Mutating a nanobody against a Methanimicrococcus TfoX domain protein

The surface this nanobody covers is formed by two helical stretches of the TfoX C-terminal domain-containing protein from Methanimicrococcus. Leucines and phenylalanines lie among charged and polar side chains there, and all three of the binder's CDR loops reach them.

Target sequence: MGCCKKKIQNQNAERKQNTESKQNALSAEIEKLEDMPNIGKVVAEKLREVGIETPDQLRAAGSREALLRLRERDSGACLSMLCGLEGAICGVRWHDLPEETKAELKFFHKNLE

Starting binder: QVQLVESGGGLVQAGDSLRVSCAGSGFSTYALGAGWFRQAPGKEREFVASITYLGKTNYADSVRGRFTISRDNAESMMYLQMNSLKPEDTAVYYCAAAVKYRSTYSAAEHYDYWGQGTQVTVSS

A model of the two together, with the target as the first chain:
């Protein structure tokens, strides 16, 4: 499933970089979990404790899996944390997630218990 | 609503391998449990394998060691790799999805949504 933006390939109108430079420029902006939107130091450390140490690992796991791993460690796993994780993956503040996405996350969280 | 569509069934010889797939749509990307059941002619539907969202698996004794269930949460796919197939594995195979979190998903009543089934036939 792609991120909520689907075209985050930033295609942005006119990106004109060498192929290698384009990839390097994108990755240089977000190198640590704490550099992602919605992810502060406390959440980043909790993610590392469950084996999610980098932004690429968080994107690969997805917000729902990440939340479930955090929940198994006796951490609070509230809906706002789930939304924050999804926003981080999508590169947006969680408030800016589409309403459909927020509804899907609420449904997921509701069914955890 | 949720739709589950199986594919990959077919006719194979005893000893062969076959992989069946289940594609989910709608909220099935959120299914906290997923599984395969099967029903042979004249028999009751029986549990084959299940997998939780975090990847914990469970298998019926009759298939343990030969079948492997897996899922790709990002693509809303679930798979059942069936190796060393026997004629007694002949059945319609159903995928299923459960919305509530549980530690195991071995009973049919744990599941909320079911696919239409794909036929697997293993000839001698």
């Amino acid at each position: 499933m792609g991120c909520c933006k689907k075209k985050i390939q930033n295609q942005n109108a006119e990106r004109k970089q060498n192929t290698e430079s384009k990839q390097n420029a994108l990755s240089a902006e977000i190198e640590k979990l704490e550099d992602m939107p919605n992810i502060g130091k406390v959440v980043a450390e909790k993610l590392r404790e469950v084996g999610i140490e980098t932004p690429d690992q968080l994107r690969a796991a997805g917000s729902r899996e990440a939340l479930l791993r955090l929940r198994e460690r006796d951490s609070g796993a509230c809906l706002s944390m789930l939304c924050g994780l999804e926003g981080a993956i999508c590169g947006v503040r969680w408030h800016d997630l589409p309403e459909e996405t927020k509804a899907e996350l609420k449904f997921f969280h509701k069914n955890l218990e | 609503q949720v739709q589950l569509v199986e594919s990959g069934g077919g006719l194979v010889q005893a000893g062969d391998s076959l992989r069946v797939s289940c594609a989910g749509s709608g909220f099935s990307t959120y299914a906290l449990g997923a599984g395969w059941f099967r029903q042979a002619p004249g028999k009751e539907r029986e549990f084959v394998a299940s997998i939780t969202y975090l990847g914990k698996t469970n298998y019926a004794d009759s298939v343990r060691g030969r079948f492997t269930i897996s899922r790709d949460n990002a693509e809303s796919m679930m798979y059942l790799q069936m190796n060393s197939l026997k004629p007694e594995d002949t059945a319609v195979y159903y995928c299923a999805a459960a919305v509530k979190y549980r530690s195991t998903y071995s009973a049919a009543e744990h599941y909320d949504y079911w696919g239409q089934g794909t036929q697997v036939t293993v000839s001698s």

All structures and binding effects here come from computation, not measurement. Residues are numbered sequentially along each chain, without an antibody numbering scheme. Each trial mutates the working design, meaning the best binder so far.

1. Q: Does p.Tyr101Phe weaken the interaction with the target? A: No, the predicted interaction is essentially unaffected. Either residue at this CDR3 position rests against target Leu112 and forms a backbone-to-backbone hydrogen bond with Asn111, which may be why the hydroxyl seems dispensable. Phenylalanine also touches target Arg71, without evident benefit. The working design keeps Tyr101.

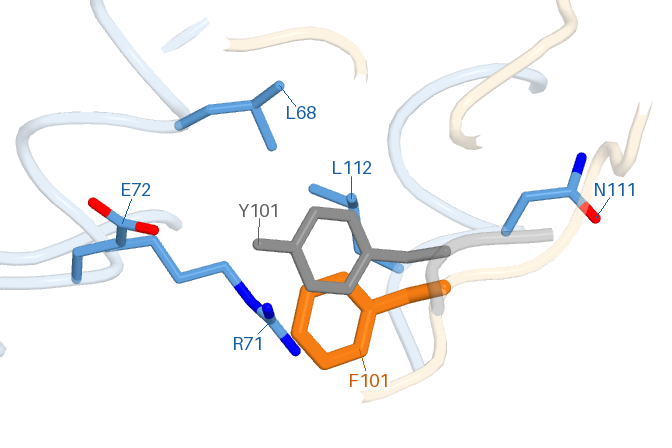
The p.Tyr101Phe site, with the old side chain gray, the new one orange, and target residues including Arg71, Asn111 and Leu112 blue. Here and below, any dashes link polar atoms that lie close in one sampled model; a bond that most other predictions lack is treated as absent in the text.

2. Q: Is p.Ser106Thr worth making in the binder? A: Probably, yes. A gain in binding is predicted. Neither serine nor threonine at this CDR3 position keeps a consistent contact with the target, so contacts do not explain the gain. Threonine's branched side chain might steady the loop. The mutation joins the working design.

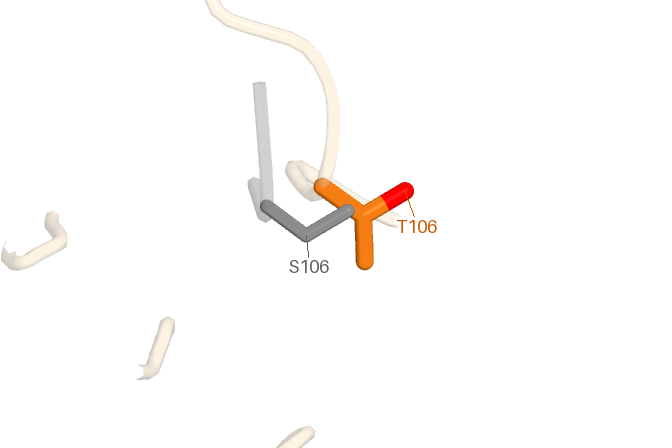
The p.Ser106Thr site, with no target residue near enough to draw.

3. Q: Would p.Tyr53His disrupt binding to the target? A: Yes, severe disruption is predicted. Tyr53 in CDR2 lies against target Arg64, Glu65 and Leu68, whereas the histidine variant cannot be placed reliably. A smaller, more polar ring may cover the leucine and the hydrocarbon parts of the charged side chains less well.

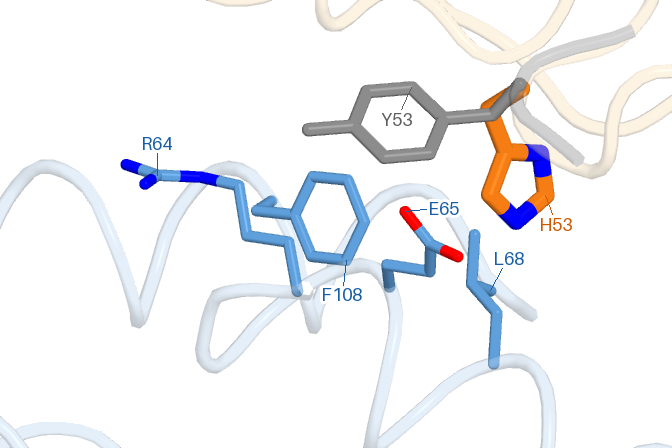
The p.Tyr53His variant laid onto the earlier pose, beside target Arg64, Glu65, Leu68 and Phe108.

4. Q: Can you tell me whether p.Lys100Ile affects binding? A: It seems to: predicted binding weakens sharply. Lys100 in CDR3 only grazes target Asn111, yet with isoleucine no convincing complex emerges. So slight a contact does not account for the loss; lysine's charge or its influence on loop shape may matter.

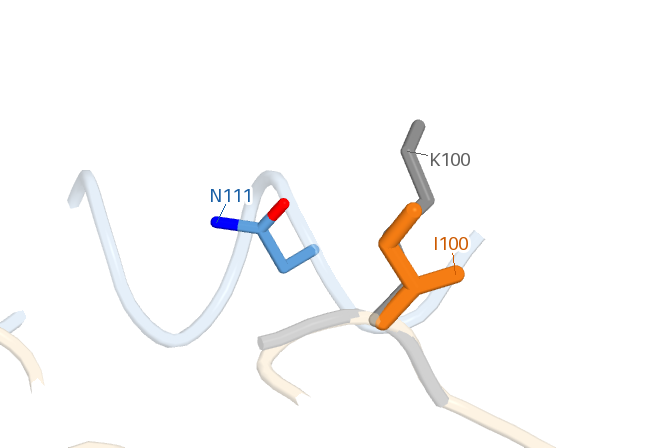
The p.Lys100Ile site beside target Asn111.

5. Q: Does the p.Leu54Met variant bind less or more avidly than the working design? A: Far less avidly, by prediction. Leu54 in CDR2 sits against target Glu65, Leu68 and Glu72, along one helix face. With methionine, the binder's position becomes uncertain. Both residues are hydrophobic, which suggests that leucine's compact, branched shape is important.

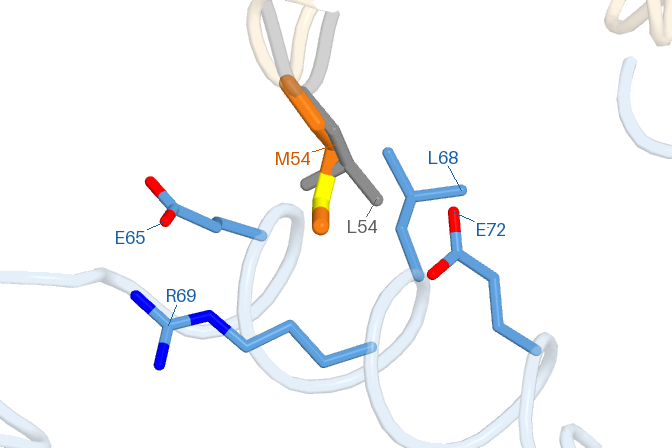
The p.Leu54Met site with target Glu65, Leu68, Arg69 and Glu72.

6. Q: Does p.Leu54Trp weaken the interaction? A: Yes, it greatly weakens the modelled interaction. Leucine's fit against target Glu65, Leu68 and Glu72 gives way to a complex too uncertain to interpret. Tryptophan offers more hydrophobic surface, but its rigid double ring may be too bulky here.

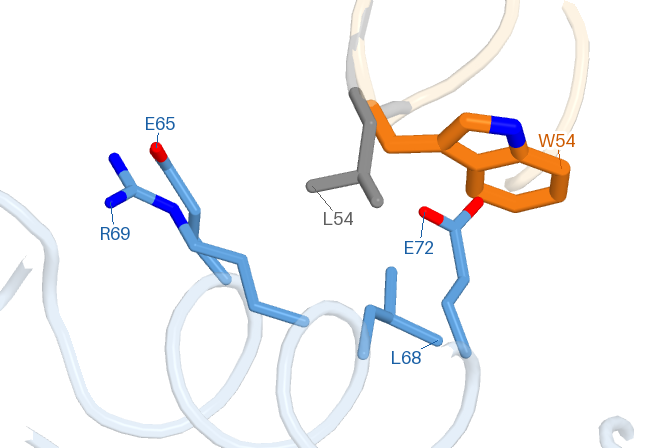
The p.Leu54Trp variant overlaid on the earlier pose, near target Glu65, Leu68, Arg69 and Glu72.

7. Q: What about p.Leu32Val, is it worth it? A: Probably not; binding is predicted to fall steeply. Leu32 in CDR1 nestles against target Phe108, Asn111 and Leu112, while the valine variant finds no dependable placement. One carbon shorter, valine may fail to reach this largely hydrophobic patch.

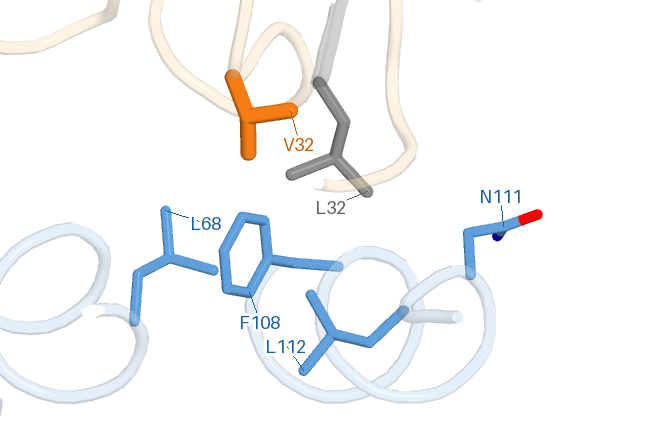
The p.Leu32Val site among target Leu68, Phe108, Asn111 and Leu112.

8. Q: Would p.Tyr53Trp disrupt binding? A: Yes, binding is expected to weaken. Tryptophan retains tyrosine's contacts with target Arg64 and Leu68 but loses Glu65. A large aromatic ring apparently does part of the job, though with a poorer fit than tyrosine.

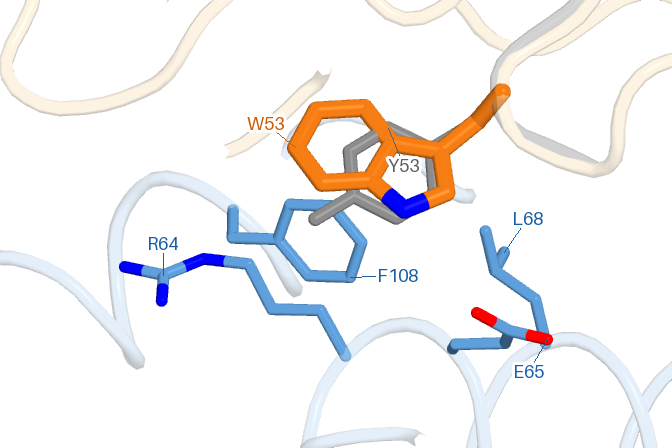
The p.Tyr53Trp site facing target Arg64, Glu65, Leu68 and Phe108.

9. Q: Does p.Tyr53Leu affect how the binder holds the target? A: It seems to: computed binding is much weaker. Tyrosine spans target Arg64, Glu65 and Leu68, but leucine yields no trustworthy arrangement of the two proteins. Hydrophobicity alone seems a poor substitute for a broad, flat ring.

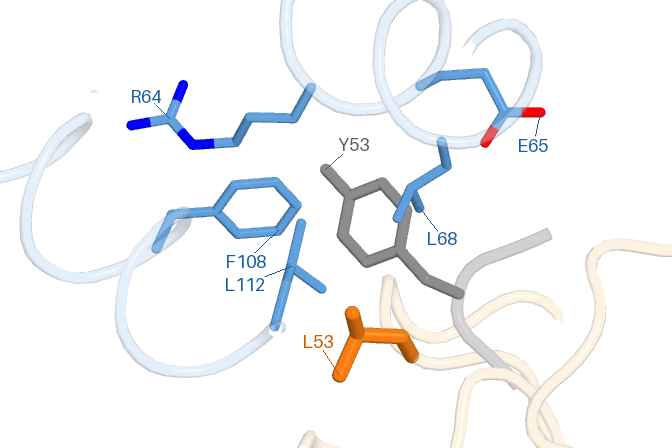
The p.Tyr53Leu site with target Arg64, Glu65, Leu68, Phe108 and Leu112.

10. Q: May I ask whether the p.Tyr30Val variant binds less or more avidly than the working design? A: About equally avidly, as modelled. In the working design, Tyr30 in CDR1 leans on target Phe107. Valine meets target Phe108 instead, while binder Thr29 takes over Phe107. Binder Leu32 loses target Asn111 and Leu112, and binder Tyr53 loses target Arg64. The gains and losses may offset one another. Tyr30 stays.

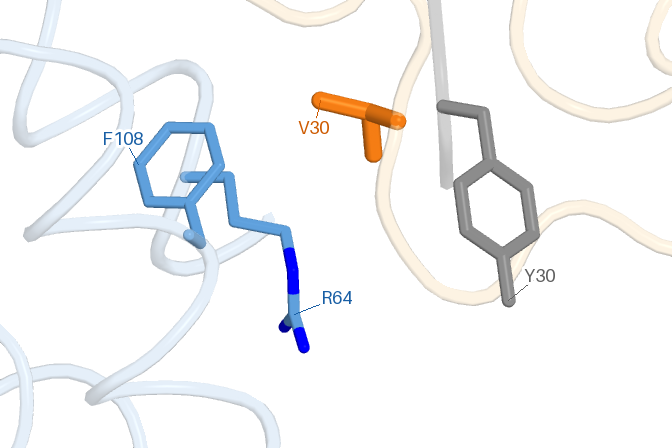
The p.Tyr30Val site, with the old binder laid onto the new pose, near target Arg64 and Phe108.

11. Q: Does p.Tyr53Met weaken the interaction? A: Yes, a large weakening is predicted. Methionine keeps target Arg64 and Leu68 but exchanges Glu65 for Phe108. The binder shifts, and its Leu32 loses touch with target Asn111. A flexible chain may not position the binder as tyrosine's ring does.

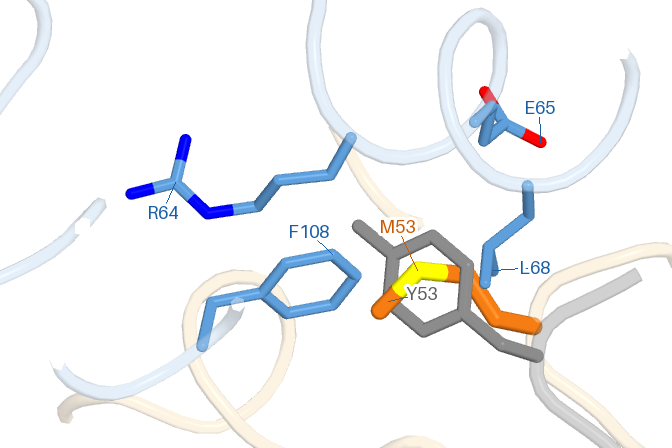
The p.Tyr53Met site beside target Arg64, Glu65, Leu68 and Phe108.

12. Q: Would p.Leu32Pro be worthwhile? A: Probably not; predicted binding drops a long way. Leucine contacts target Phe108, Asn111 and Leu112, whereas proline leaves the binding mode unresolved. Proline has less reach and constrains the backbone, and either could spoil the fit of CDR1.

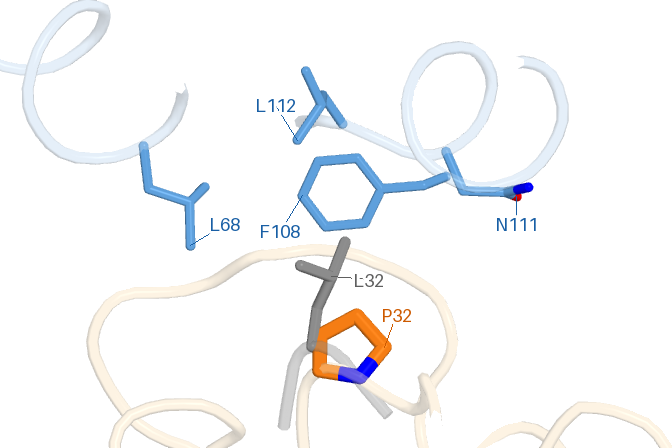
The p.Leu32Pro site with target Leu68, Phe108, Asn111 and Leu112.

13. Q: Would p.Lys100Tyr disrupt binding? A: Yes, modelled binding is badly disrupted. Lysine merely brushes target Asn111, and the tyrosine variant cannot be positioned with confidence. Again the contacts offer little explanation, though tyrosine and isoleucine both remove a flexible, positively charged side chain.

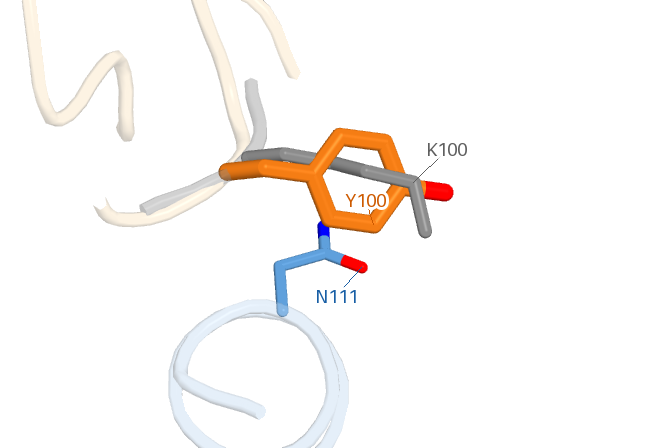
The p.Lys100Tyr site next to target Asn111.

14. Q: Can you say whether p.Leu54Arg affects binding? A: It seems to: binding is predicted to weaken greatly. Arginine might look suited to target Glu65 and Glu72, which leucine touches along with Leu68, but no reliable complex results. As with methionine and tryptophan, the likely problem is shape, and nearby target Arg69 could add repulsion.

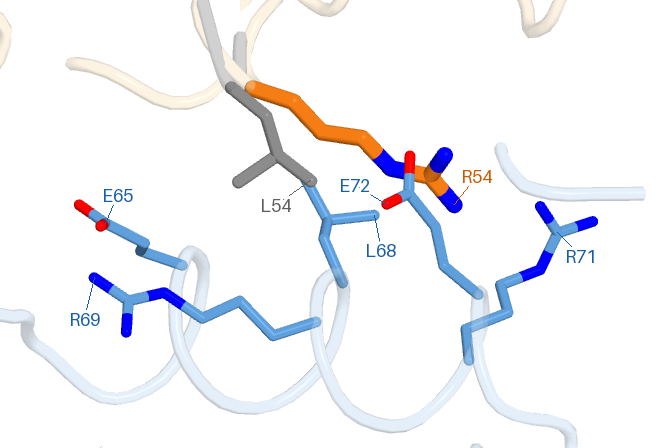
The p.Leu54Arg variant set onto the earlier pose, with target Glu65, Leu68, Arg69, Arg71 and Glu72.

15. Q: Does the p.Thr29Glu variant bind less or more avidly than the working design? A: More avidly, the prediction says. Thr29 in CDR1 only skims target Arg64, Glu104 and Phe108. Glutamate settles against Arg64 and hydrogen-bonds to it through the binder's backbone. Their opposite charges may help, although no salt bridge is seen. The working design takes up this mutation.

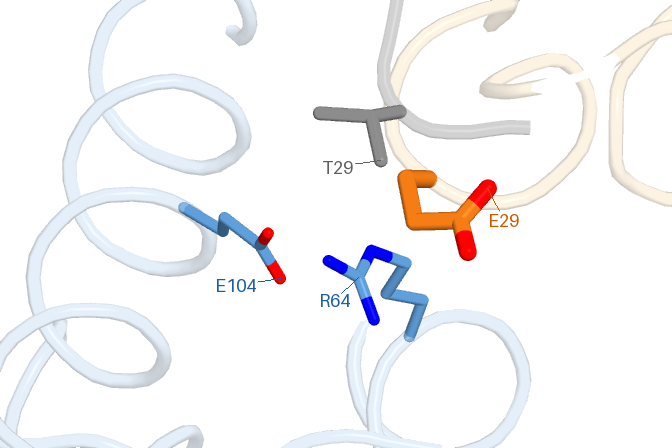
The p.Thr29Glu site with target Arg64 and Glu104.

16. Q: Does p.Tyr53Gln weaken the interaction? A: Yes, the computed interaction is far weaker. Tyr53 now contacts target Phe108 as well as Arg64, Glu65 and Leu68, and the glutamine variant has no well-defined placement. Glutamine can form hydrogen bonds but presumably cannot replace the ring's packing surface.

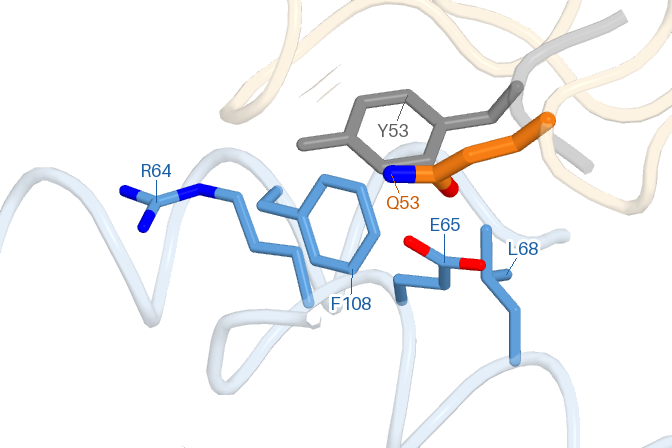
The p.Tyr53Gln site among target Arg64, Glu65, Leu68 and Phe108.

The best design overall carries p.Thr29Glu + p.Ser106Thr. It is predicted to bind far better than the starting binder, with moderate confidence in the modelled interface.

Final binder: QVQLVESGGGLVQAGDSLRVSCAGSGFSEYALGAGWFRQAPGKEREFVASITYLGKTNYADSVRGRFTISRDNAESMMYLQMNSLKPEDTAVYYCAAAVKYRSTYTAAEHYDYWGQGTQVTVSS

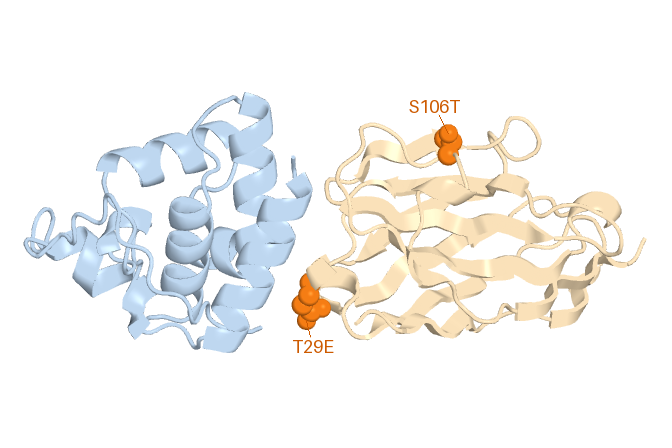
The whole final complex, with the target pale blue, the binder pale orange and the side chains of p.Thr29Glu + p.Ser106Thr as orange spheres.

Against this target, the predictions favor an interface carried by three closely fitted binder side chains. Position 32 suits leucine, reaching target Leu68, Phe108, Asn111 and Leu112. Position 53 suits a large aromatic ring, tyrosine ahead of tryptophan, across target Arg64, Glu65, Leu68 and Phe108. Position 54 suits compact, branched leucine against target Glu65, Leu68, Arg69 and Glu72.

Around that core, they favor binder Glu29 beside target Arg64, along with binder Lys100 and Thr106, although these two make little or no direct contact. Binder position 101 keeps its backbone hydrogen bond to target Asn111 as tyrosine or phenylalanine, and position 30 tolerates valine. The predictions argue against shorter residues at 32, smaller or nonaromatic ones at 53, longer or bulkier ones at 54, and hydrophobic or aromatic replacements for Lys100.